# An antibody Fv against a beetle MADF domain

A glutamate near the N-terminus stood out at this site, where the starting antibody met it with a salt bridge and hydrogen bonds from both chains. It belongs to the target, a MADF domain-containing protein from Acanthoscelides obtectus, of which this sequence may be just one domain. All structures and binding effects here were computed, and nothing was measured.

Target: MNHLKIDTELLISAIESKNCIWDIACDEYKNRDIKNAAFLEVAAVVVHEFDRLSEKEKHETVLLIQKRWKTARDAYVRDRAKL

Starting Fv: VH: EVQLVESGGGLVQPGGSLRLSCATSGFPFRYWAMSWVRQPPGKALEWLGFIRNAPNGSTTEYSASVKGRFSISRDNSQSILYLQMNTLRAEDSATYYCARLLMFLRVFNYWGQGTSVTVSS VL: DIVMTQSPSSLAVSAGEKVTMSCKSSQSLFNSKNGNNYLAWYQQKPGQSPKLLIYWASRRHSGVPDRFTGSGSGTDFTLTINGVQAEDLAVYYCKQSLNGFTFGGGTKLELK

Backbone model:
């Protein structure tokens, strides 16, 4: 079961300011360490009391956030192709 | 629950100034872009400008119709958006809405109830 | 400057009917960088503030009923309401967001 309730619109708003997560033209897009740091910052915005989680919980939470972001992007691209 | 509540509207003489406030609650304001949109009585919506979220430096953009006369600012500690209107004209008479801007999608996903501004002698 | 033109300016239909309304832009709203059309639809019921219905031409905002369908690309866009209900009485605005933000003049939906 999903342990985490994430506001998708807040997630998108937070990611918009993190070019390394979404902008292929951004040099930092290919840098795994910068992207991971950016996702940690996004997690702190969208997850209540994220800083109080254990290191393992933080890692698992960031993975869920990354998956949620990928799903939203993939679903839009797929739906638009049918048009 | 997301709430946006505009205030500060009223009657003002041409050439005058007025400051509108938009009190927000129920969301982490500093991480959201915000916008002002107006609607003259019985007419279409007109976008006025937006202010970016804090991570993007809270920078502003304005429509040509108000640039130089109107100024948008924000208080992230109190979660309040402002619109300063100077050199007001009769054509500025409208209901003024604040709106939450989802910048990645470029849409206004929540709107306040509006505050009325009448510019008349 | 991008000009948005909506038609018709008003229309009247019976409950349960299908409604279509048009929105045309003076320039393509397609952004080749991300593949999106920067076109949205808003509903404004009498005495209320606008509410977001559709973004990126065809995606429904959360909570918007399935009877609302957005379509089109480039310069020509359509909002369709399949089975109009009494609560759909409103003015519908399209808006471009490719360069600044510009609303159309609105289409007023009335019940016969």
């Amino acid at each position: 079961m999903n342990h985490l309730k994430i506001d998708t619109e807040l997630l998108i708003s937070a990611i918009e300011s993190k070019n390394c997560i979404w902008d292929i033209a951004c040099d930092e897009y290919k840098n795994r360490d910068i992207k991971n740091a950016a996702f940690l910052e996004v997690a702190a915005v969208v997850v209540h009391e994220f800083d109080r989680l254990s290191e393992k919980e933080k890692h698992e939470t960031v993975l869920l956030i990354q998956k949620r972001w990928k799903t939203a992007r993939d679903a839009y691209v797929r739906d638009r192709a049918k048009l | 629950e997301v709430q946006l509540v505009e205030s500060g509207g009223g009657l003002v003489q041409p050439g005058g100034s007025l400051r509108l406030s938009c009190a927000t609650s129920g969301f982490p304001f500093r991480y959201w872009a915000m916008s002002w949109v107006r609607q003259p009585p019985g007419k279409a919506l007109e976008w006025l400008g937006f202010i970016r979220n804090a991570p993007n430096g809270s920078t502003t953009e304005y429509s040509a119709s108000v640039k130089g006369r109107f100024s948008i600012s924000r208080d992230n500690s109190q979660s309040i958006l402002y619109l300063q209107m100077n050199t007001l004209r009769a054509e500025d008479s409208a209901t003024y809405y604040c709106a939450r801007l989802l910048m990645f999608l470029r849409v206004f996903n929540y709107w306040g109830q509006g505050t009325s501004v009448t510019v008349s002698s | 400057d991008i000009v948005m033109t909506q038609s018709p300016s008003s229309l009247a239909v019976s409950a349960g009917e299908k409604v279509t309304m048009s929105c045309k832009s003076s320039q393509s709203l397609f952004n080749s960088k991300n593949g999106n059309n920067y076109l949205a639809w808003y509903q404004q019921k009498p005495g209320q503030s606008p509410k977001l219905l559709i973004y990126w031409a065809s995606r429904r905002h959360s909570g918007v009923p399935d009877r609302f369908t957005g379509s089109g690309s480039g310069t020509d866009f359509t909002l369709t309401i399949n089975g109009v209900q009494a609560e759909d009485l409103a003015v519908y605005y399209c808006k471009q967001s490719l360069n600044g933000f510009t609303f159309g003049g609105g289409t007023k939906l009335e019940l016969k």

Numbering runs sequentially along each chain. Binder residues are labelled heavy or light, and unlabelled residues belong to the target.

That glutamate, Glu9, paired with heavy Arg100 and hydrogen bonded to heavy Asn109 and light His61. Heavy-chain loops covered its helix through Leu10, Ile12, Ser13 and Glu16, while the light chain rested against Tyr76.

## The heavy chain along the Glu9 helix

Heavy N56H + L102Y made predicted binding far worse than in the starting design. Heavy Asn56 in CDR-H2 had hydrogen bonded to Glu16 and touched Ser17, and heavy Leu102 in CDR-H3 had lain against Glu9, Ile12 and Ser13. The variant had no reliable pose. Either ring may have been too bulky so close to the helix.

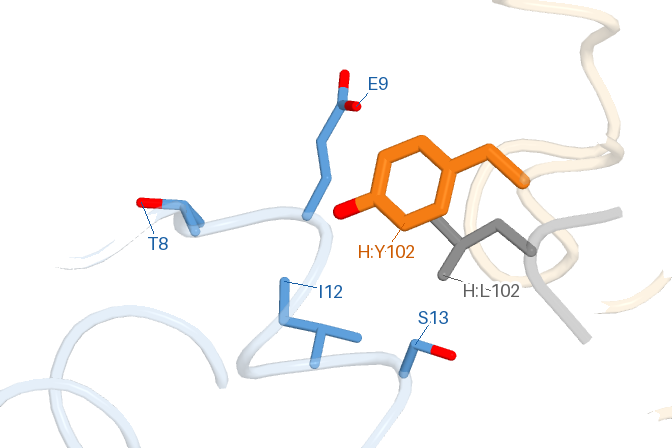
Heavy L102Y near Glu9, Ile12 and Ser13, with the old side chain in gray, the new one in orange and target residues in blue. The close-ups each come from a single predicted structure, whose polar contacts are dashed; the description keeps to bonds found in a majority of the models.

With heavy N56D + F104Y in place, the binder was predicted to fall far short of the starting design, and no dependable complex emerged. Aspartate would put a negative charge beside Glu16. Tyrosine would push a hydroxyl into the largely nonpolar patch that heavy Phe104 had occupied among Ile12, Glu16, Trp22 and Trp69. Either could have been costly.

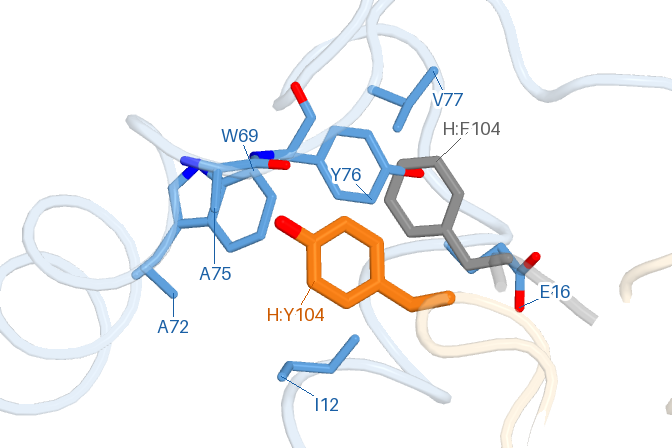
Heavy F104Y with Ile12, Glu16, Trp69 and Tyr76.

Heavy F104L alone was about neutral for predicted binding and was not kept. Leucine held on to Ile12, Glu16 and Trp22, and exchanged Trp69 for Ile15. Elsewhere, light Arg59 gained a salt bridge to Asp79, while heavy Asn56 lost its bond to Glu16. The patch apparently did not require an aromatic ring.

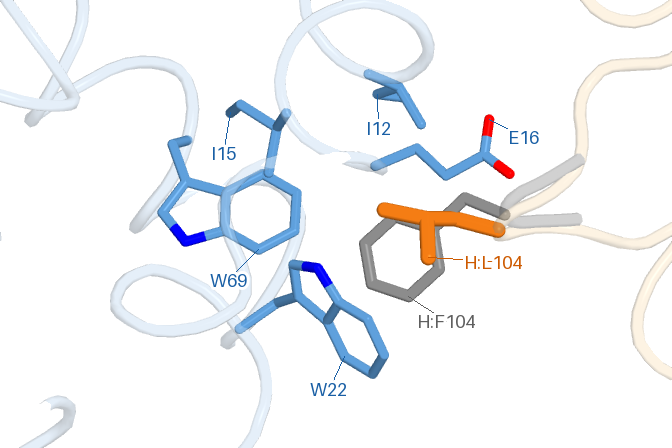
Heavy F104L among Ile12, Ile15, Glu16, Trp22 and Trp69.

## Around Tyr76 and Glu9

The binder with light Y55H was a stronger predicted hit and became the best design so far. Light Tyr55, a framework residue bordering CDR-L2, had made no consistent contact, whereas histidine settled against Tyr76. The smaller ring may have fitted there more easily, enough to outweigh the loss of light His61's hydrogen bond to Glu9.

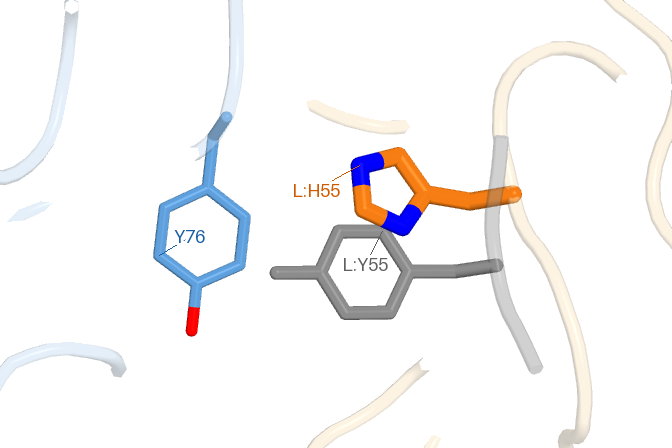
Light Y55H beside Tyr76.

Heavy L105T + light N36R seemed to hurt modelled binding severely. Heavy Leu105 in CDR-H3 had leaned on Tyr76, and light Asn36 in CDR-L1 had only grazed Val77. The variant could not be placed with confidence. Threonine offers an aromatic ring less nonpolar surface, and arginine would add bulk and charge near Arg73 and Arg78.

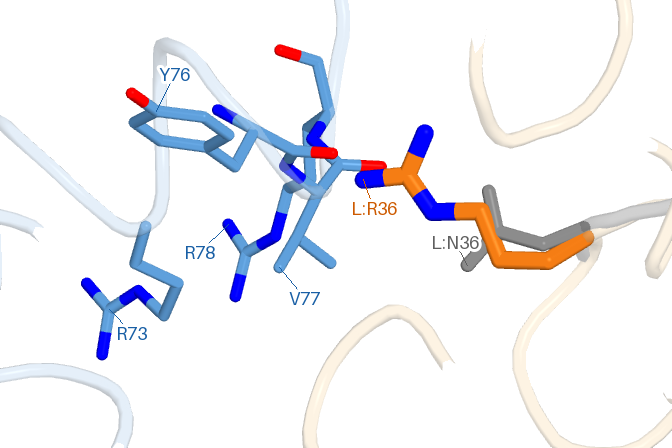
Light N36R near Arg73, Tyr76, Val77 and Arg78, with the variant superimposed on the earlier design's pose.

Heavy R100I + L105W + light H55R made the binder far worse in prediction, leaving its position uncertain. Isoleucine could not replace the salt bridge from heavy Arg100 to Glu9. Heavy Leu105 and light His55, both partners of Tyr76, also gave way to larger residues. Lost charge pairing and crowding were both plausible causes.

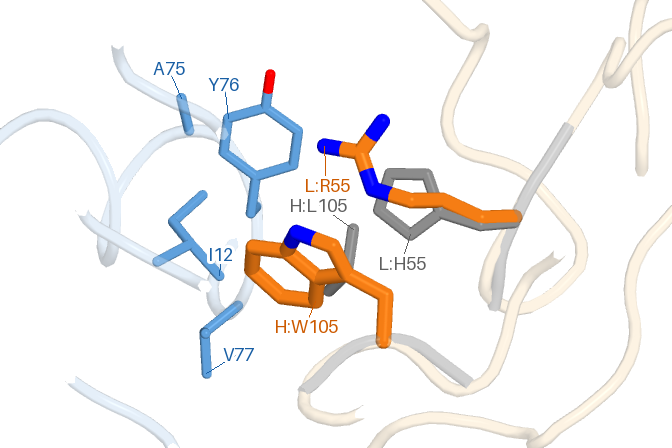
Light H55R and heavy L105W near Ile12, Ala75, Tyr76 and Val77, with the variant overlaid on the earlier design's pose.

With heavy L102T + Y110R, the binder was expected to underperform the best design so far by a wide margin. Heavy Leu102 had covered Glu9, Ile12 and Ser13, while heavy Tyr110, also in CDR-H3, had just brushed Glu9. No convincing pose remained. Another arginine near Glu9 sounds attractive, but any benefit may have been swamped by lost packing or a disturbed loop.

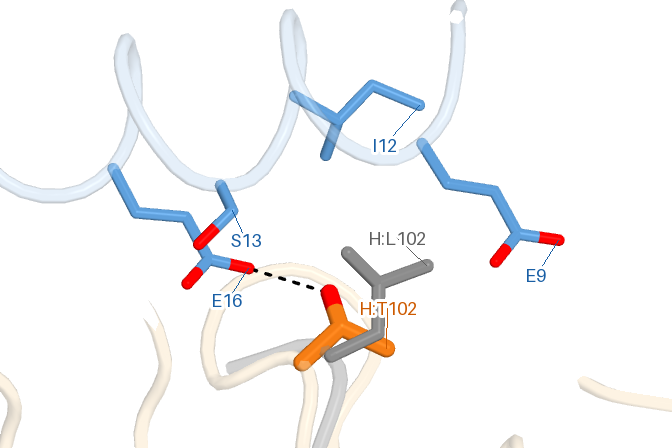
Heavy L102T with Glu9, Ile12, Ser13 and Glu16.

Heavy P28L + Y31F + light R59S was strongly unfavorable for predicted binding. In CDR-H1, heavy Pro28 had rested on Leu10, and heavy Tyr31 had touched Val45 and made a backbone hydrogen bond to Ser13. Light Arg59 in CDR-L2 had bonded to the Ala75 backbone and lain against Tyr76. Without a trustworthy pose, a loosened loop and a lost arginine contact could not be told apart as causes.

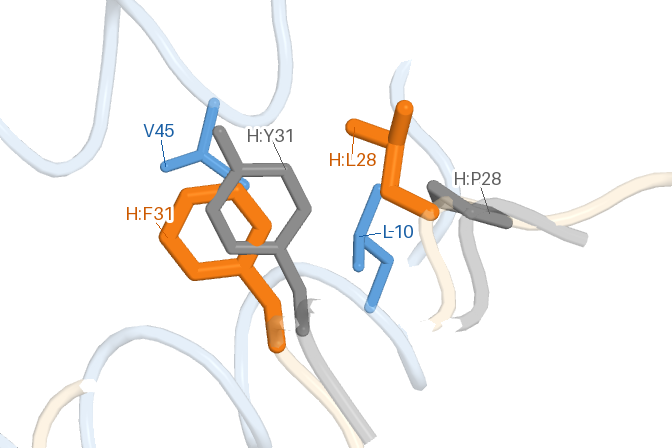
Heavy Y31F and P28L with Leu10 and Val45.

The binder with light R59F alone was a weaker predicted hit than the best design so far. Phenylalanine spread along the stretch from Ala75 to Asp79 but could not reproduce arginine's hydrogen bond to the Ala75 backbone. This suggested that a positively charged donor suited the spot, with acidic Asp79 nearby, better than broader nonpolar contact did.

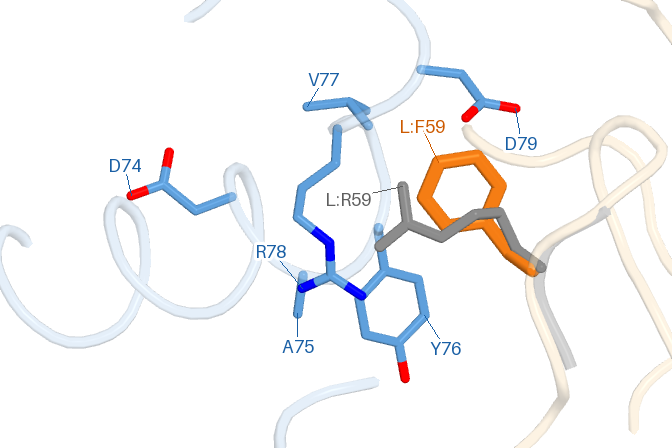
Light R59F along Ala75, Tyr76, Val77, Arg78 and Asp79.

## The Trp22 patch and the CDR-L1 edge

Heavy N56S + F104L seemed to help modelled binding, and both joined light Y55H in the best design so far. Serine kept the hydrogen bond to Glu16 but let go of Ser17. Leucine stayed on Ile12, Glu16 and Trp22 while giving up Trp69 and Val77. New hydrogen bonds ran from heavy Asn53 to the Ser13 backbone and from light Trp56 to the Tyr76 backbone, so smaller side chains may have let the loops seat better. Heavy F104L had been neutral earlier, but in a different background, so serine could not take sole credit.

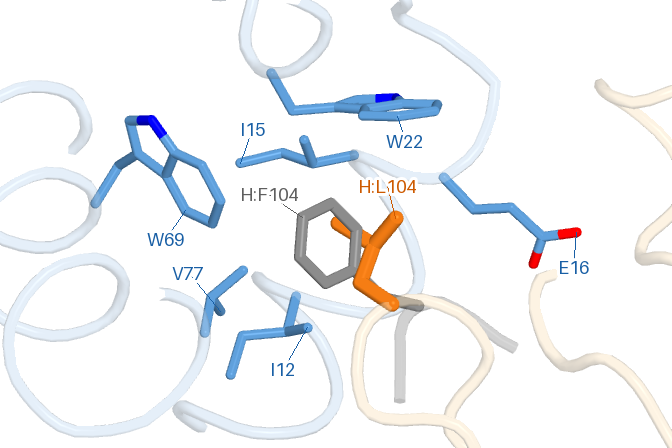
Heavy F104L with Ile12, Ile15, Glu16, Trp22, Trp69 and Val77.

Heavy P28Y + L104Y made predicted binding much worse, with no credible pose. It replaced the compact proline on Leu10 and the leucine against Ile12, Glu16 and Trp22. Both variants with tyrosine at heavy 104 thus fared badly, consistent with an unwelcome hydroxyl, although neither tested it alone.

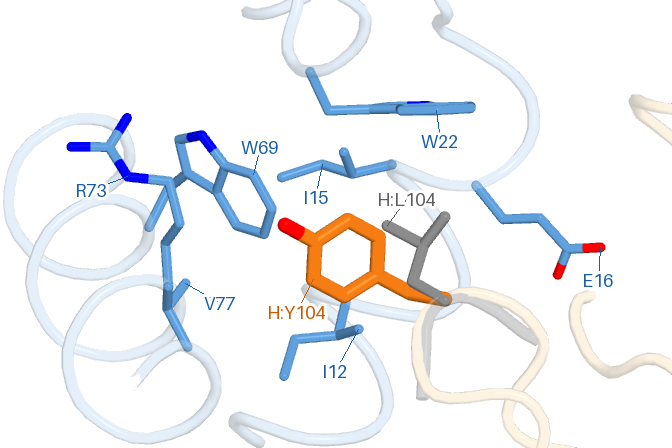
Heavy L104Y among Ile12, Ile15, Glu16, Trp22 and Trp69.

With light N37S, the binder roughly matched the best design so far in predicted binding, and the substitution was dropped. Neither asparagine nor serine at this CDR-L1 position made lasting contact with the target, which probably explains the indifference.

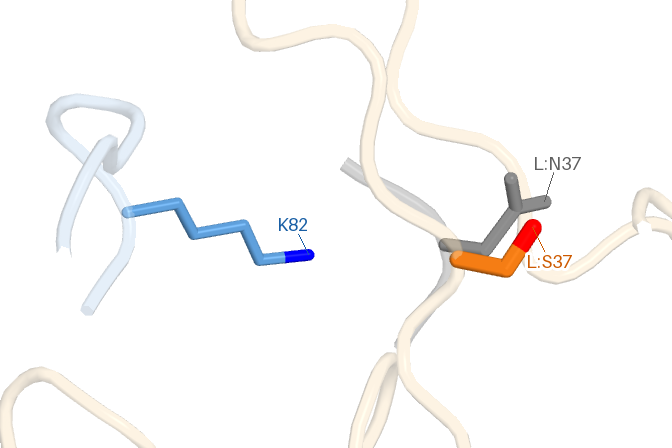
Light N37S with Lys82.

## CDR-H1 and the surrounding loops

Heavy Y31W + light N34K was unfavorable for predicted binding. Tryptophan preserved the backbone hydrogen bond to Ser13 and the contact with Val45, and also reached Ala14. Light Asn34 in CDR-L1 had skimmed Arg78 and Asp79, and lysine instead skimmed Trp22 and Arg80. These contacts did not clearly explain the decline, though lysine near Arg80 could have been repulsive.

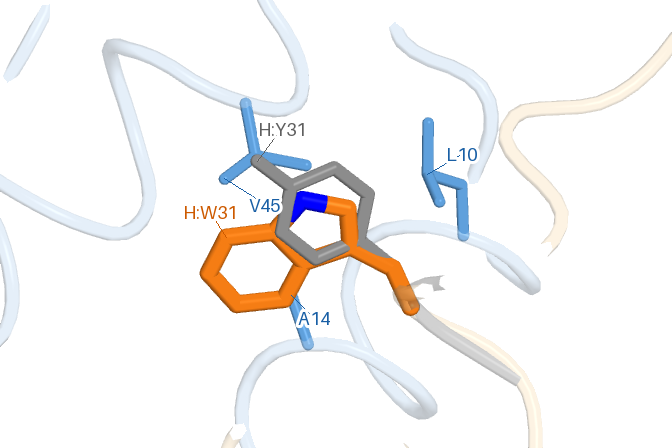
Heavy Y31W with Leu10, Ala14 and Val45.

The binder with heavy W32G + light S32T was a far weaker predicted hit and found no settled pose. Heavy Trp32 had covered Glu9, Leu10 and Ser13, whereas light Ser32 in CDR-L1 had no regular partner. Glycine was the likelier culprit, since it removes the whole ring and loosens the backbone, but it was not tested separately.

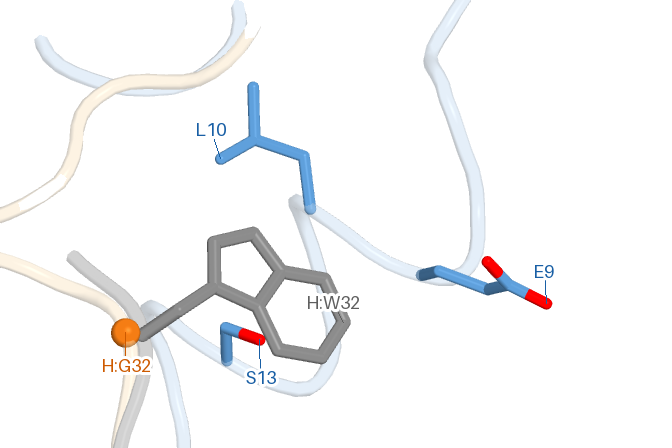
Heavy W32G beside Glu9, Leu10 and Ser13.

Heavy S56N + R100K seemed to hurt modelled binding badly, and the pose became unreliable. Heavy Ser56 had bonded to Glu16, and heavy Arg100 had paired with Glu9. Asparagine had supported a complex in earlier designs, so suspicion fell mainly on lysine. It keeps the charge but lacks arginine's reach and its flat guanidinium group, which can grip both oxygens of a carboxylate.

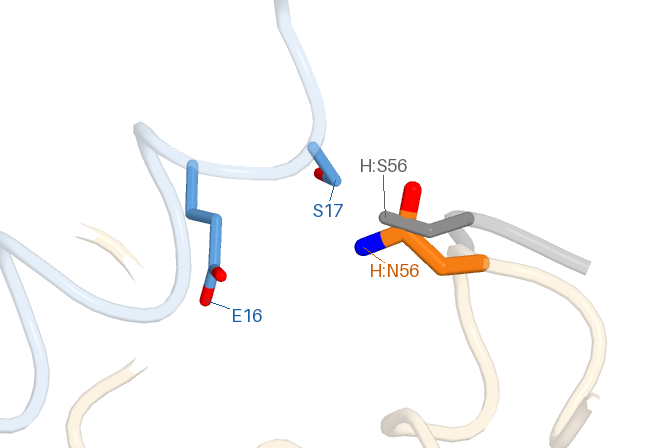
Heavy S56N near Glu16 and Ser17.

Heavy P28T + W32F + R52I made the binder far worse in prediction. Threonine only grazed Leu10, phenylalanine kept tryptophan's contacts with Glu9, Leu10 and Ser13, and isoleucine lost the faint touch that heavy Arg52 in CDR-H2 had on Glu16. Heavy Tyr31 picked up Leu10 but lost its backbone bond to Ser13, and heavy Leu102 came away from Ile12 and Ser13. The heavy loops appeared to have shifted on the helix, with no single substitution clearly responsible.

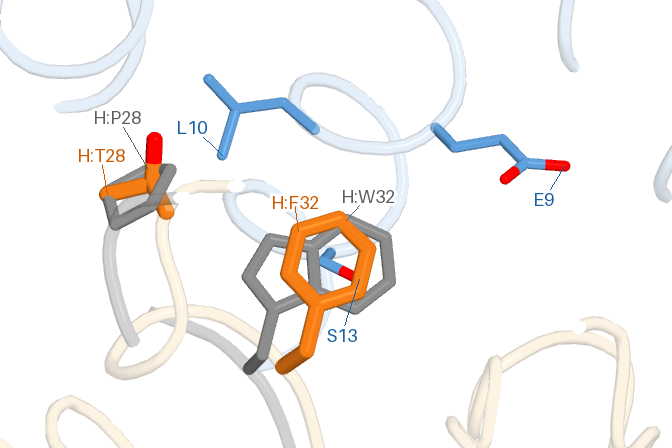
Heavy W32F and P28T with Glu9, Leu10 and Ser13.

With heavy W32F + light W56P + H61Y, the binder was predicted to outperform the best design so far, and all three were kept. Phenylalanine again covered Glu9, Leu10 and Ser13. In CDR-L2, light Trp56 had touched Val77 and bonded to the backbone of Tyr76 and Val77, while proline simply lay against Tyr76. Light Tyr61 hydrogen bonded to Glu9, which histidine had by then barely reached. Heavy Leu104 gained Trp69, and heavy Leu102 again lost Ile12 and Ser13. The longer reach to Glu9 plausibly helped, but the gain belonged to the set.

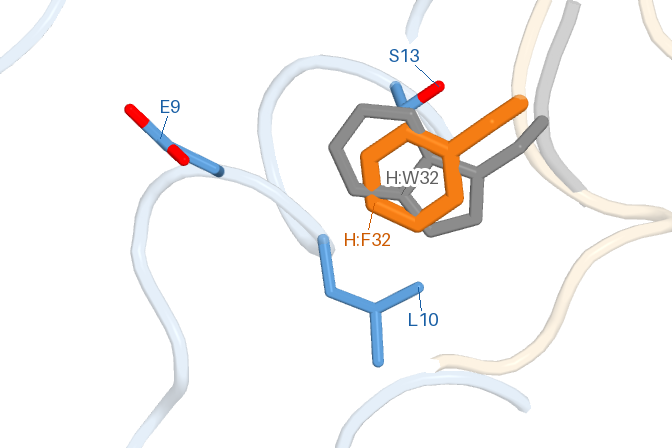
Heavy W32F against Glu9, Leu10 and Ser13.

## What the target wants

That variant was the overall best, with a confidently modelled interface and far better predicted binding than the start. It carried heavy W32F + N56S + F104L and light Y55H + W56P + H61Y.

Final Fv: VH: EVQLVESGGGLVQPGGSLRLSCATSGFPFRYFAMSWVRQPPGKALEWLGFIRNAPSGSTTEYSASVKGRFSISRDNSQSILYLQMNTLRAEDSATYYCARLLMLLRVFNYWGQGTSVTVSS VL: DIVMTQSPSSLAVSAGEKVTMSCKSSQSLFNSKNGNNYLAWYQQKPGQSPKLLIHPASRRYSGVPDRFTGSGSGTDFTLTINGVQAEDLAVYYCKQSLNGFTFGGGTKLELK

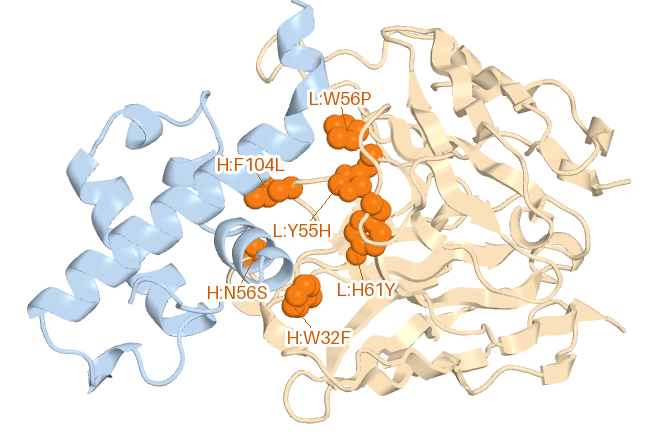
The final complex, with the target in pale blue, the binder in pale orange and side chains that differ from the start as orange spheres.

The predictions favored surrounding Glu9 with arginine at heavy 100 and hydrogen bond donors such as heavy Asn109 and light Tyr61. Along the same helix, they favored proline at heavy 28 on Leu10, an aromatic ring at heavy 32, and bonds to Ser13 from heavy Tyr31 and Asn53. Near Glu16, a small neutral polar residue suited heavy 56, although its own hydrogen bond was absent from the final model.

The patch formed by Ile12, Ile15, Trp22 and Trp69 took a nonpolar residue at heavy 104, with leucine sufficient. Heavy Leu102 lay against Glu9, and heavy Leu105 spanned Ile12 and Tyr76. Around Tyr76, the models favored histidine at light 55, accepted proline at light 56, and preferred arginine at light 59 for the Ala75 backbone.

The clearest thing to avoid was trading that light-chain arginine for phenylalanine. On weaker evidence from combined substitutions, the predictions also argued against replacing heavy Arg100, Pro28, Leu102 or Leu105, stripping the ring from heavy 32, putting tyrosine at heavy 104, or placing an acid beside Glu16.